The target is thioredoxin from Bacteroidota.

Target sequence: MSQKFQELINSERPVLIDFFATWCQPCKVQSSVLTSVKENVGEKARIVKIDVDQFPAIAAEYGVRGVPTLAIFKNGQLLWKESGVHDVNTLTNLLNQHA

Starting nanobody (VHH), numbered sequentially rather than by an antibody scheme: QVQLVESGGGLVQPGGSLRLSCAASGFTFSKYAMNWVRQPPGKGLEWVSGISSDGSFKTYADSVEGRFTIIRDNDKKMVYLQMTSLKTEDTAVYYCAKDSDSYSDFIVLFAKRGSEGQGTQVTVSS

In silico complex, binder last:
């Protein structure tokens, strides 16, 4: 699985990772935001979600201690990581900036 | 209403091959990543493989890498799992699963139970 995650983030397009958990109520709010973000960015970026309870090693590797935590990768490099719920404009602008 | 109907399971000897099919309806199939998950006897659900909404990216659990291939046909609203070199450890009920959110281009895990069908039994035995 770690190798597959590395292949995913090694994309020339920016990849937004949504680290979430099924028990996490703020993660549901973040999901609604991400629907709008994907509509704004289309195929210029990938958005992927990772359940931290099923993949704790990936979460630990990137210092994910709370959910939701969002991270943006491009060409295998972590460009941005922040915990908490982030809004449509913030995420859309970050993804477009790195596109 | 979301419906997922799995088929193609059966009894096969170790080293054999099977192709599983999943017919999807009740949602815009081409907007969602799809997955295969399995439930071995007496165990919980285990993720097997995933495929992005446009089919451009595929992933596999380490235990099936190199042996299984996930394929989708968005025109026919079908997902397939081509299994080769089957092992007794592959014995399980196999389910196809829809990602719960349309924004995810790829899902590494199965998010919601309401996106599963009845499953199809695969038994690998001598």
């Amino acid at each position: 699985m770690s190798q597959k995650f590395q292949e995913l983030i090694n994309s020339e397009r920016p990849v937004l990772i949504d680290f979430f958990a099924t028990w996490c109520q703020p993660c549901k709010v973040q999901s609604s935001v991400l629907t709008s973000v994907k509509e704004n960015v289309g195929e210029k970026a990938r958005i992927v979600k990772i359940d931290v309870d099923q993949f704790p090693a990936i979460a630990a590797e990137y210092g994910v201690r709370g959910v939701p935590t969002l991270a943006i990768f491009k060409n295998g490099q972590l460009l941005w990581k922040e915990s908490g719920v982030h809004d449509v404009n913030t995420l859309t602008n970050l993804l477009n900036q790195h596109a | 209403q979301v419906q997922l109907v799995e088929s193609g399971g059966g009894l096969v000897q170790p080293g054999g091959s099977l192709r599983l099919s999943c017919a999807a309806s009740g949602f815009t199939f081409s907007k969602y990543a799809m997955n295969w998950v399995r439930q071995p006897p007496g165990k919980g659900l285990e993720w097997v493989s995933g495929i992005s909404s446009d089919g451009s990216f595929k992933t596999y659990a380490d235990s099936v890498e190199g042996r299984f291939t996930i394929i989708r046909d968005n025109d026919k609203k079908m997902v397939y799992l081509q299994m080769t070199s089957l092992k007794t450890e592959d014995t399980a009920v196999y389910y196809c699963a829809k990602d719960s959110d349309s924004y995810s281009d790829f899902i590494v895990l199965f998010a919601k139970r309401g996106s599963e069908g009845q499953g199809t039994q695969v038994t690998v035995s001598s």

All structures and outcomes here are computed predictions, and none has been checked by experiment.

## Trial 1: Position 103

Binder Y103 lies in the CDR3 loop and has no assignable contacts, since the starting design cannot be placed reliably on the target. Is predicted binding worse after Y103K?

Result: Yes, it is predicted to bind worse. Placement stays uncertain, so no contact explains the loss. The starting design remains the parent sequence, the best so far and the basis for the next trial.

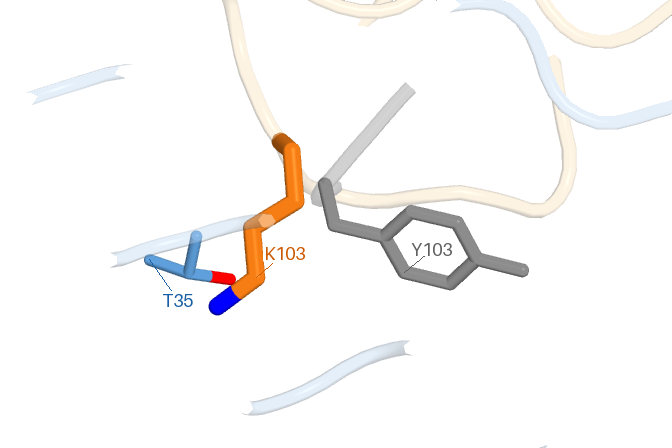
Y103K near target T35, with the old side chain gray, the new one orange and the target residue blue. In every panel, a dashed line is a polar contact in that particular model; only those that persist from model to model count as bonds in the text.

## Trial 2: Position 103

How would you describe the impact of Y103E, which puts a negative charge at the same unplaced position?

Result: Negative, most likely. No clear binding arrangement emerges. Both charges do worse than tyrosine, hinting that this position prefers a neutral or aromatic side chain.

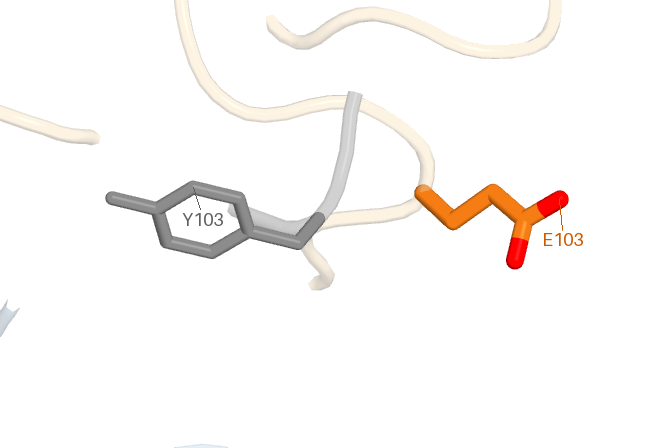
Y103E, with no target residue close enough to be drawn.

## Trial 3: Positions 106, 109, 110 and 111

What would you expect from F106N, L109W, F110R and A111L, which replace hydrophobic CDR3 residues with no established target partners?

Result: Expect weaker binding, likely. The nanobody still finds no definite site, so the decline has no structural explanation.

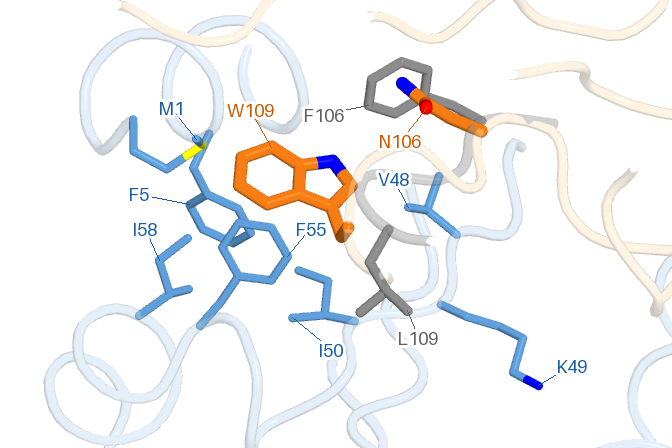
L109W and F106N, with target residues including V48, I50 and F55.

## Trial 4: Positions 56, 59, 100 and 107

S56E and T59A alter the binder's CDR2 region, while S100T and I107Y alter CDR3. None of the old residues has reliable contacts. Is this variant expected to keep, gain or lose binding?

Result: It is expected to gain binding, and it becomes the parent sequence. The binder now has a defined site. Its E56 forms salt bridges with target R13 and R46, and its Y107 rests against target F20 and K49, while A59 and T100 make no lasting contact. Charge pairing and aromatic packing plausibly both help, though neither is tested alone.

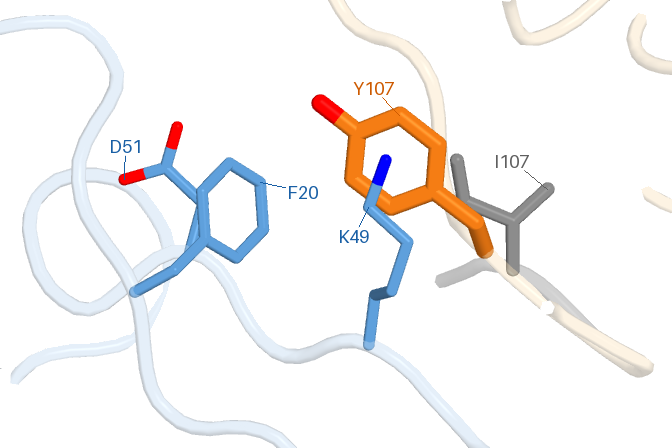
I107Y beside target F20, K49 and D51.

## Trial 5: Positions 57, 59, 107 and 108

Binder F57 touches target E7 and L8, Y107 touches target F20 and K49, and V108 meets target F55; A59 has no regular partner. Is predicted binding worse after F57Y, A59T, Y107I and V108G?

Result: Yes, it is predicted to bind far worse, and its placement becomes uncertain. Removing the ring at 107 and the side chain at 108 may strip away important packing.

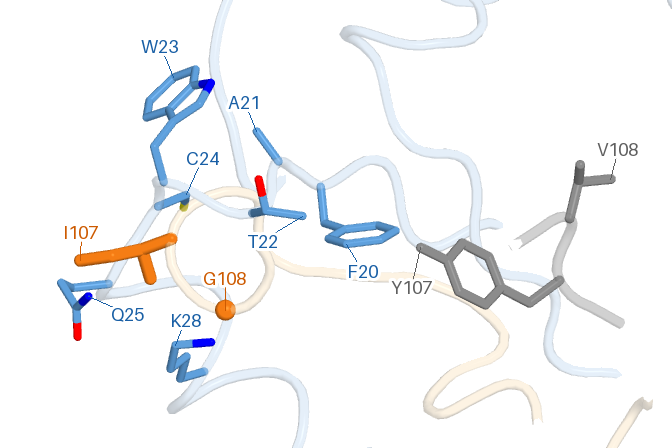
Y107I and V108G overlaid on the earlier pose, with target residues including F20, T22 and W23.

## Trial 6: Positions 107, 110 and 113

Binder Y107 lies against target F20 and K49, and F110 against target Q54, while R113 has no persistent contact. How would you describe the impact of Y107D, F110E and R113N?

Result: Strongly negative, by prediction, with no dependable complex. The two acids probably cannot replace the broad packing surfaces of the rings, even with a target lysine nearby.

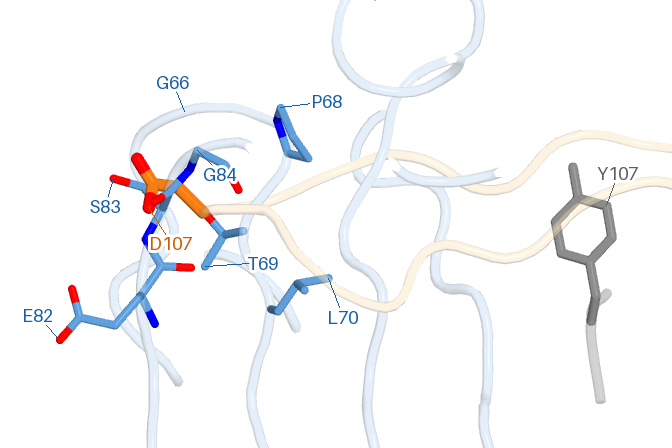
Y107D overlaid on the earlier pose, with target residues including P68, T69 and L70.

## Trial 7: Positions 103, 105 and 108

Binder Y103 hydrogen-bonds to target D18 and S31 and lies along the helix bearing L34 and T35. Binder D105 pairs with target K38 and bonds to the I47 backbone, and binder V108 touches target F55. What would you expect from Y103R, D105K and V108I?

Result: Expect much weaker binding, probably. The binder no longer settles in a clear position. A likely cause is repulsion between the new positive charges and target K38, R46 and K49.

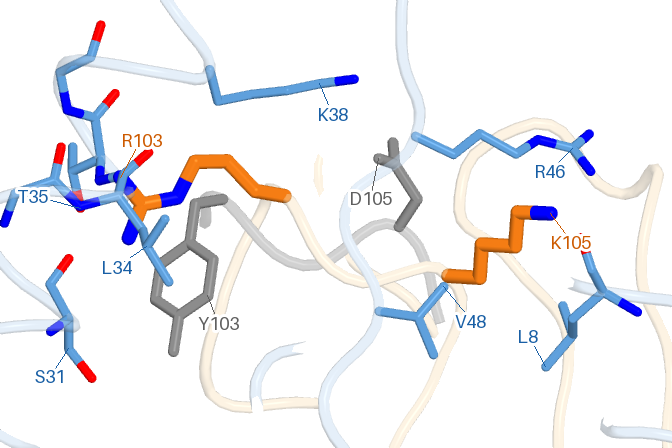
Y103R and D105K overlaid on the earlier pose, with target residues including S31, K38 and R46.

## Trial 8: Positions 99, 104 and 105

Binder D99 forms a salt bridge with target K49, which binder S104 also touches, and D105 engages target K38, R46 and I47. Is the D99Y, S104I and D105Y variant expected to keep, gain or lose binding?

Result: It is expected to keep about the same binding, but in a different orientation. Binder Y99 meets target T22 and W23, while I104 and Y105 have no consistent partners. The tie therefore says little about whether the earlier arrangement can spare its aspartates. The parent sequence is unchanged.

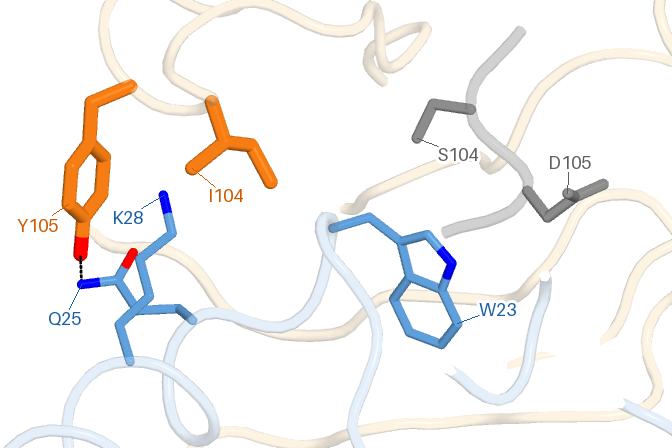
D105Y and S104I, with the old binder overlaid on the new pose and target W23, Q25 and K28 drawn.

## Trial 9: Position 106

Binder F106 leans on target V48, and its backbone hydrogen-bonds to that of target K49, in a strand. Is predicted binding worse after F106L?

Result: Yes, it is predicted to bind worse, and its position is unresolved. With these neighbours in the loop, the smaller leucine may offer too little packing to hold CDR3 against the strand.

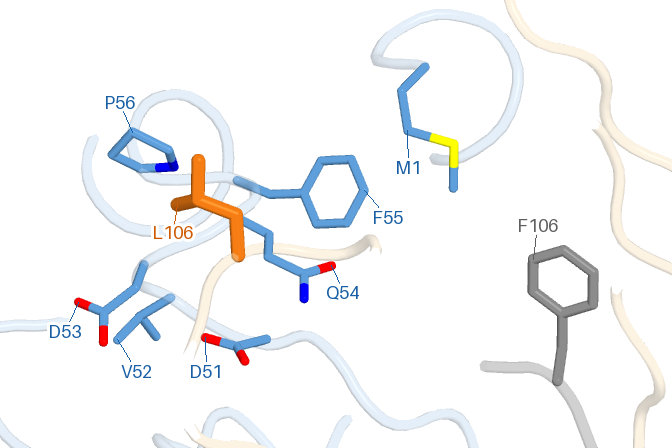
F106L overlaid on the earlier pose, with target residues including D51, Q54 and F55.

## Trial 10: Position 103

Binder Y103 hydrogen-bonds to target D18 and S31, with its ring among target L34, T35, K38, I47 and K49. How would you describe the impact of Y103F?

Result: Negative, most likely, and the complex is no longer well defined. Only the hydroxyl has been removed, which suggests that its hydrogen bonds help anchor the loop.

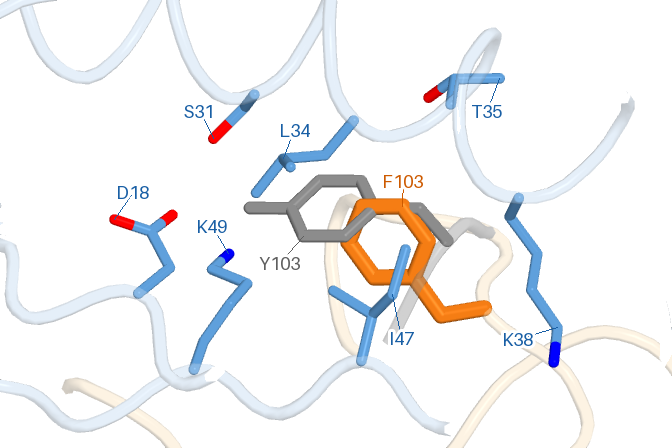
Y103F among target D18, S31, L34, T35, K38, I47 and K49.

## Trial 11: Positions 106, 108 and 109

Binder F106 contacts target V48 and the K49 backbone, V108 touches target F55, and L109 has no stable partner. What would you expect from F106L, V108L and L109G?

Result: Expect much stronger binding, probably; this becomes the parent sequence. The binder shifts, and its L106 makes backbone hydrogen bonds with target I47 and K49 while still touching V48. Binder L108 makes similar bonds with target K49 and D51 and nestles against L8, I50 and F55. Binder G109 only grazes the surface. Elsewhere, binder F57 reaches target V48, T100 bonds to target K49, and F110 gains a backbone hydrogen bond to target Q54.

CDR3 appears to pair more fully with the target strand. Since F106L alone is unfavorable, the gain presumably depends on leucine's reach at 108, glycine's flexibility at 109, or both.

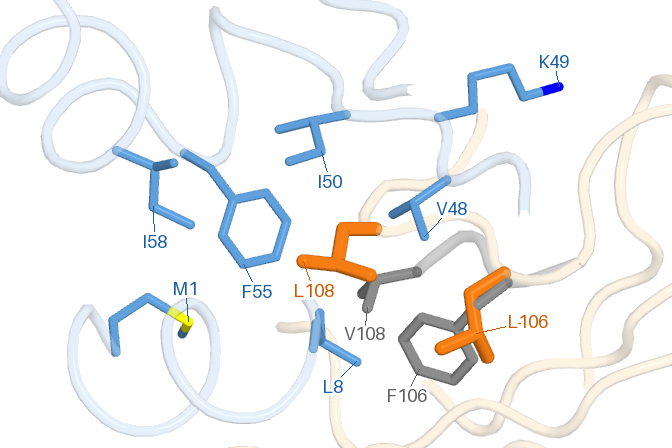
V108L and F106L, with target residues including L8, V48, I50 and F55.

## Trial 12: Positions 101, 106, 108 and 110

Binder D101 forms a salt bridge with target K49, L106 and L108 run along the target strand, and F110 contacts target Q54. Is the D101I, L106F, L108K and F110N variant expected to keep, gain or lose binding?

Result: It is expected to lose binding by a wide margin. The binder sits differently, with I101 just brushing target Q25 and the other new residues making no sustained contact. Losing a salt bridge and offering lysine to a hydrophobic patch probably disfavor the earlier arrangement.

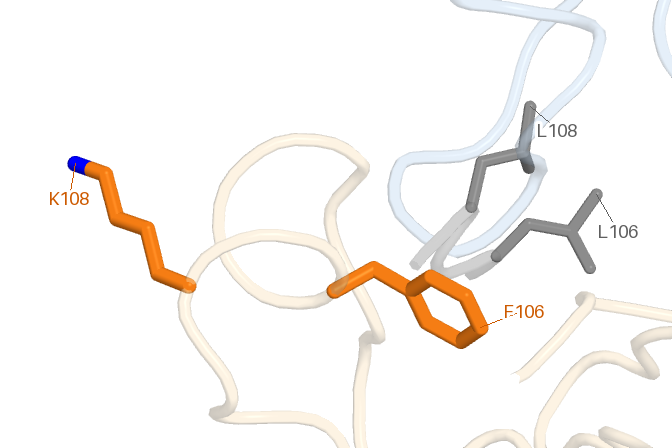
L108K and L106F, with no target residue close enough to be drawn.

## Trial 13: Positions 105, 108 and 110

Binder D105 pairs with target K38 and R46, L108 sits against target L8, I50 and F55, and F110 meets target Q54. Is predicted binding worse after D105S, L108F and F110V?

Result: Yes, it is predicted to bind far worse, with no trustworthy placement. Serine cannot keep the salt bridges, and the size changes at 108 and 110 may spoil the fit, but their shares cannot be separated.

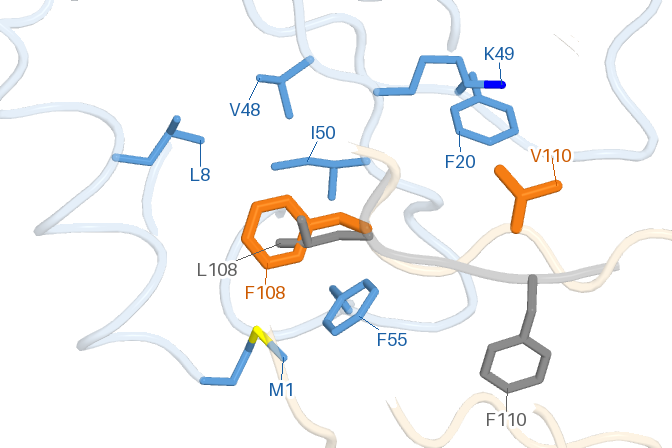
L108F and F110V, with target residues including L8, I50 and F55.

## Trial 14: Positions 57, 106 and 109

Binder F57 rests on target L8, R46 and V48, L106 follows the target strand at V48, and G109 skims target D51, Q54 and F55. How would you describe the impact of F57G, L106V and G109D?

Result: Strongly negative, most likely, and the binding site becomes unclear. Glycine and valine offer less packing surface, while aspartate at 109 may restrict the loop or repel target D51.

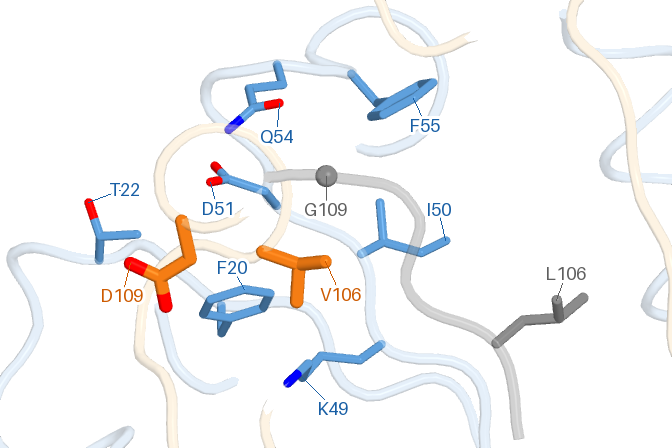
L106V and G109D overlaid on the earlier pose, with target residues including K49, D51 and Q54.

## Trial 15: Positions 57, 103, 105 and 110

Binder F57 covers target L8, R46 and V48, and Y103 bonds to target D18 and S31. Binder D105 pairs with target K38 and R46, and F110 touches target Q54. What would you expect from F57D, Y103Q, D105Q and F110K?

Result: Expect much weaker binding, likely. No convincing complex forms in the prediction. Losing both the tyrosine anchor and the charge at 105 could account for this, leaving the effect of the other substitutions unknown.

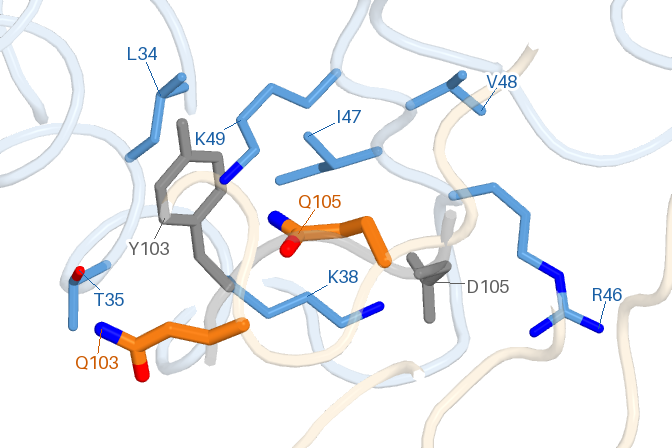
D105Q and Y103Q overlaid on the earlier pose, with target residues including K38, R46 and I47.

## Trial 16: Position 57

In CDR2, binder F57 lies against target L8 and V48 and the positively charged R46. Is the F57E variant expected to keep, gain or lose binding?

Result: It is expected to gain substantially, and it becomes the parent sequence. Binder E57 still touches target L8 and adds a salt bridge with R46. Glutamate seems to suit this mixed surface, offering methylene groups to the leucine and a charge to the arginine. Elsewhere, binder E56 regains its salt bridge with target R13, W47 meets target M1, and S104 meets target K49, although F110 loses its hydrogen bond to target Q54.

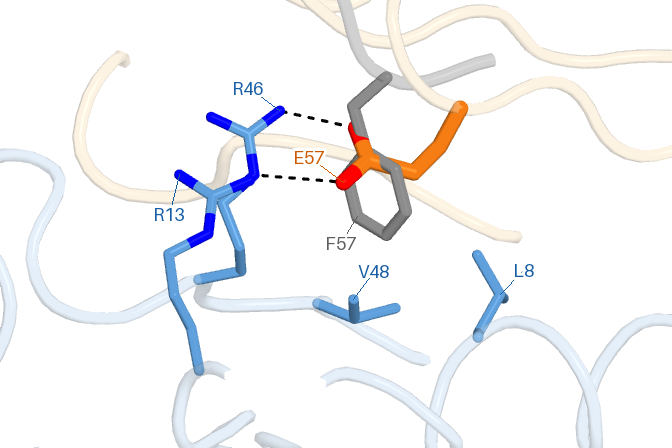
F57E beside target L8, R13, R46 and V48.

## Trial 17: Positions 57, 100, 103 and 107

Binder E57 contacts target L8 and R46, T100 bonds to target K49, Y103 bonds to target D18 and S31, and Y107 touches target F20 and K49. Is predicted binding worse after E57D, T100E, Y103F and Y107W?

Result: Yes, it is predicted to bind far worse. Binder D57 and W107 keep the same partners, but E100 disengages and F103 packs without hydrogen bonds. Although binder S52 gains a bond to target R46, D99 loses its salt bridge, and backbone bonds to target I47 and D51 disappear. The weakened polar network is a likely cause, consistent with Y103F alone.

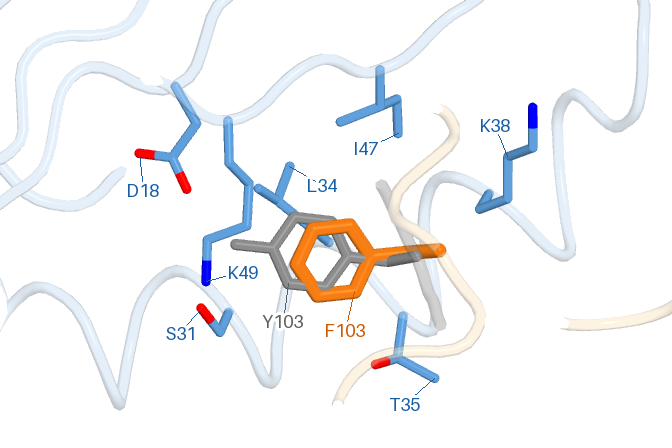
Y103F, with target residues including D18, S31 and L34.

## Trial 18: Positions 106, 107 and 108

Binder L106 touches target L8 and V48, Y107 touches target F20 and K49, and L108 touches target V48, I50 and F55. How would you describe the impact of L106I, Y107F and L108F?

Result: Strongly negative, by prediction. Binder F107 keeps its partners, and F108 additionally reaches target M1, K4, F5 and L8. However, I106 loses target L8 and the backbone bond to I47. Binder D54 and E56 also lose salt bridges, and E57 leaves target L8. The bulkier 108 or the beta-branched 106 may push CDR2 out of place, outweighing the extra packing.

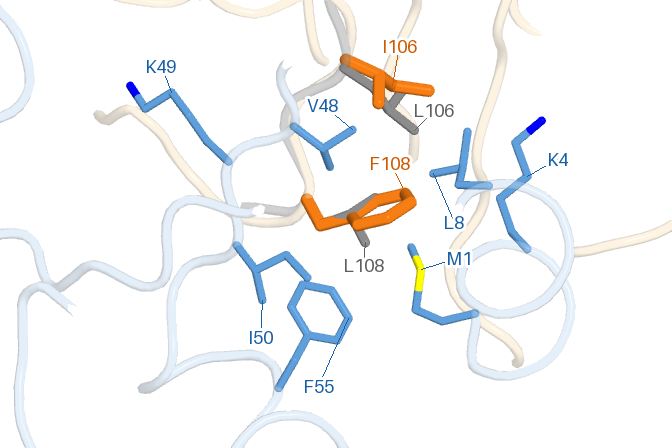
L108F and L106I, with target residues including M1, L8, V48 and F55.

## What this target wants

The best design comes from trial 16 and is predicted to bind far better than the start. It carries S56E, F57E, T59A, S100T, F106L, I107Y, V108L and L109G.

Final sequence: QVQLVESGGGLVQPGGSLRLSCAASGFTFSKYAMNWVRQPPGKGLEWVSGISSDGEEKAYADSVEGRFTIIRDNDKKMVYLQMTSLKTEDTAVYYCAKDTDSYSDLYLGFAKRGSEGQGTQVTVSS

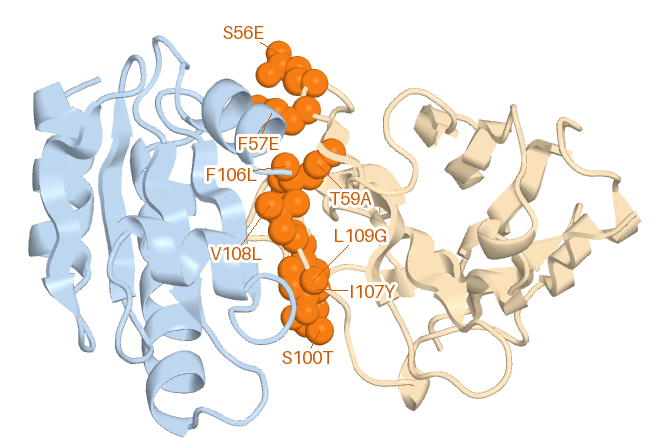
The final complex, with the target pale blue, the binder pale orange and the side chains that differ from the start as orange spheres.

The predictions favor a CDR3 whose backbone pairs with the target strand from I47 to D51. Leucines at binder 106 and 108, introduced together with G109, suit the hydrophobic surface of target L8, V48, I50 and F55. Binder 103 favors tyrosine, with its hydroxyl reaching target D18 and S31. Binder Y107 provides a ring for target F20 and K49, as F110 does for target Q54.

Around this core, they favor acids facing the target's basic residues: binder E56 with target R13, D54 and E57 with target R46, D105 with target K38 and R46, and D99 and D101 with target K49.

They disfavor a charge or a missing hydroxyl at binder 103, and shrinking 106 without the accompanying changes at 108 and 109. Less certainly, because the substitutions come in groups, they disfavor removing the acid at 105, losing the rings at 107 and 110, and placing glycine, lysine or phenylalanine at 108.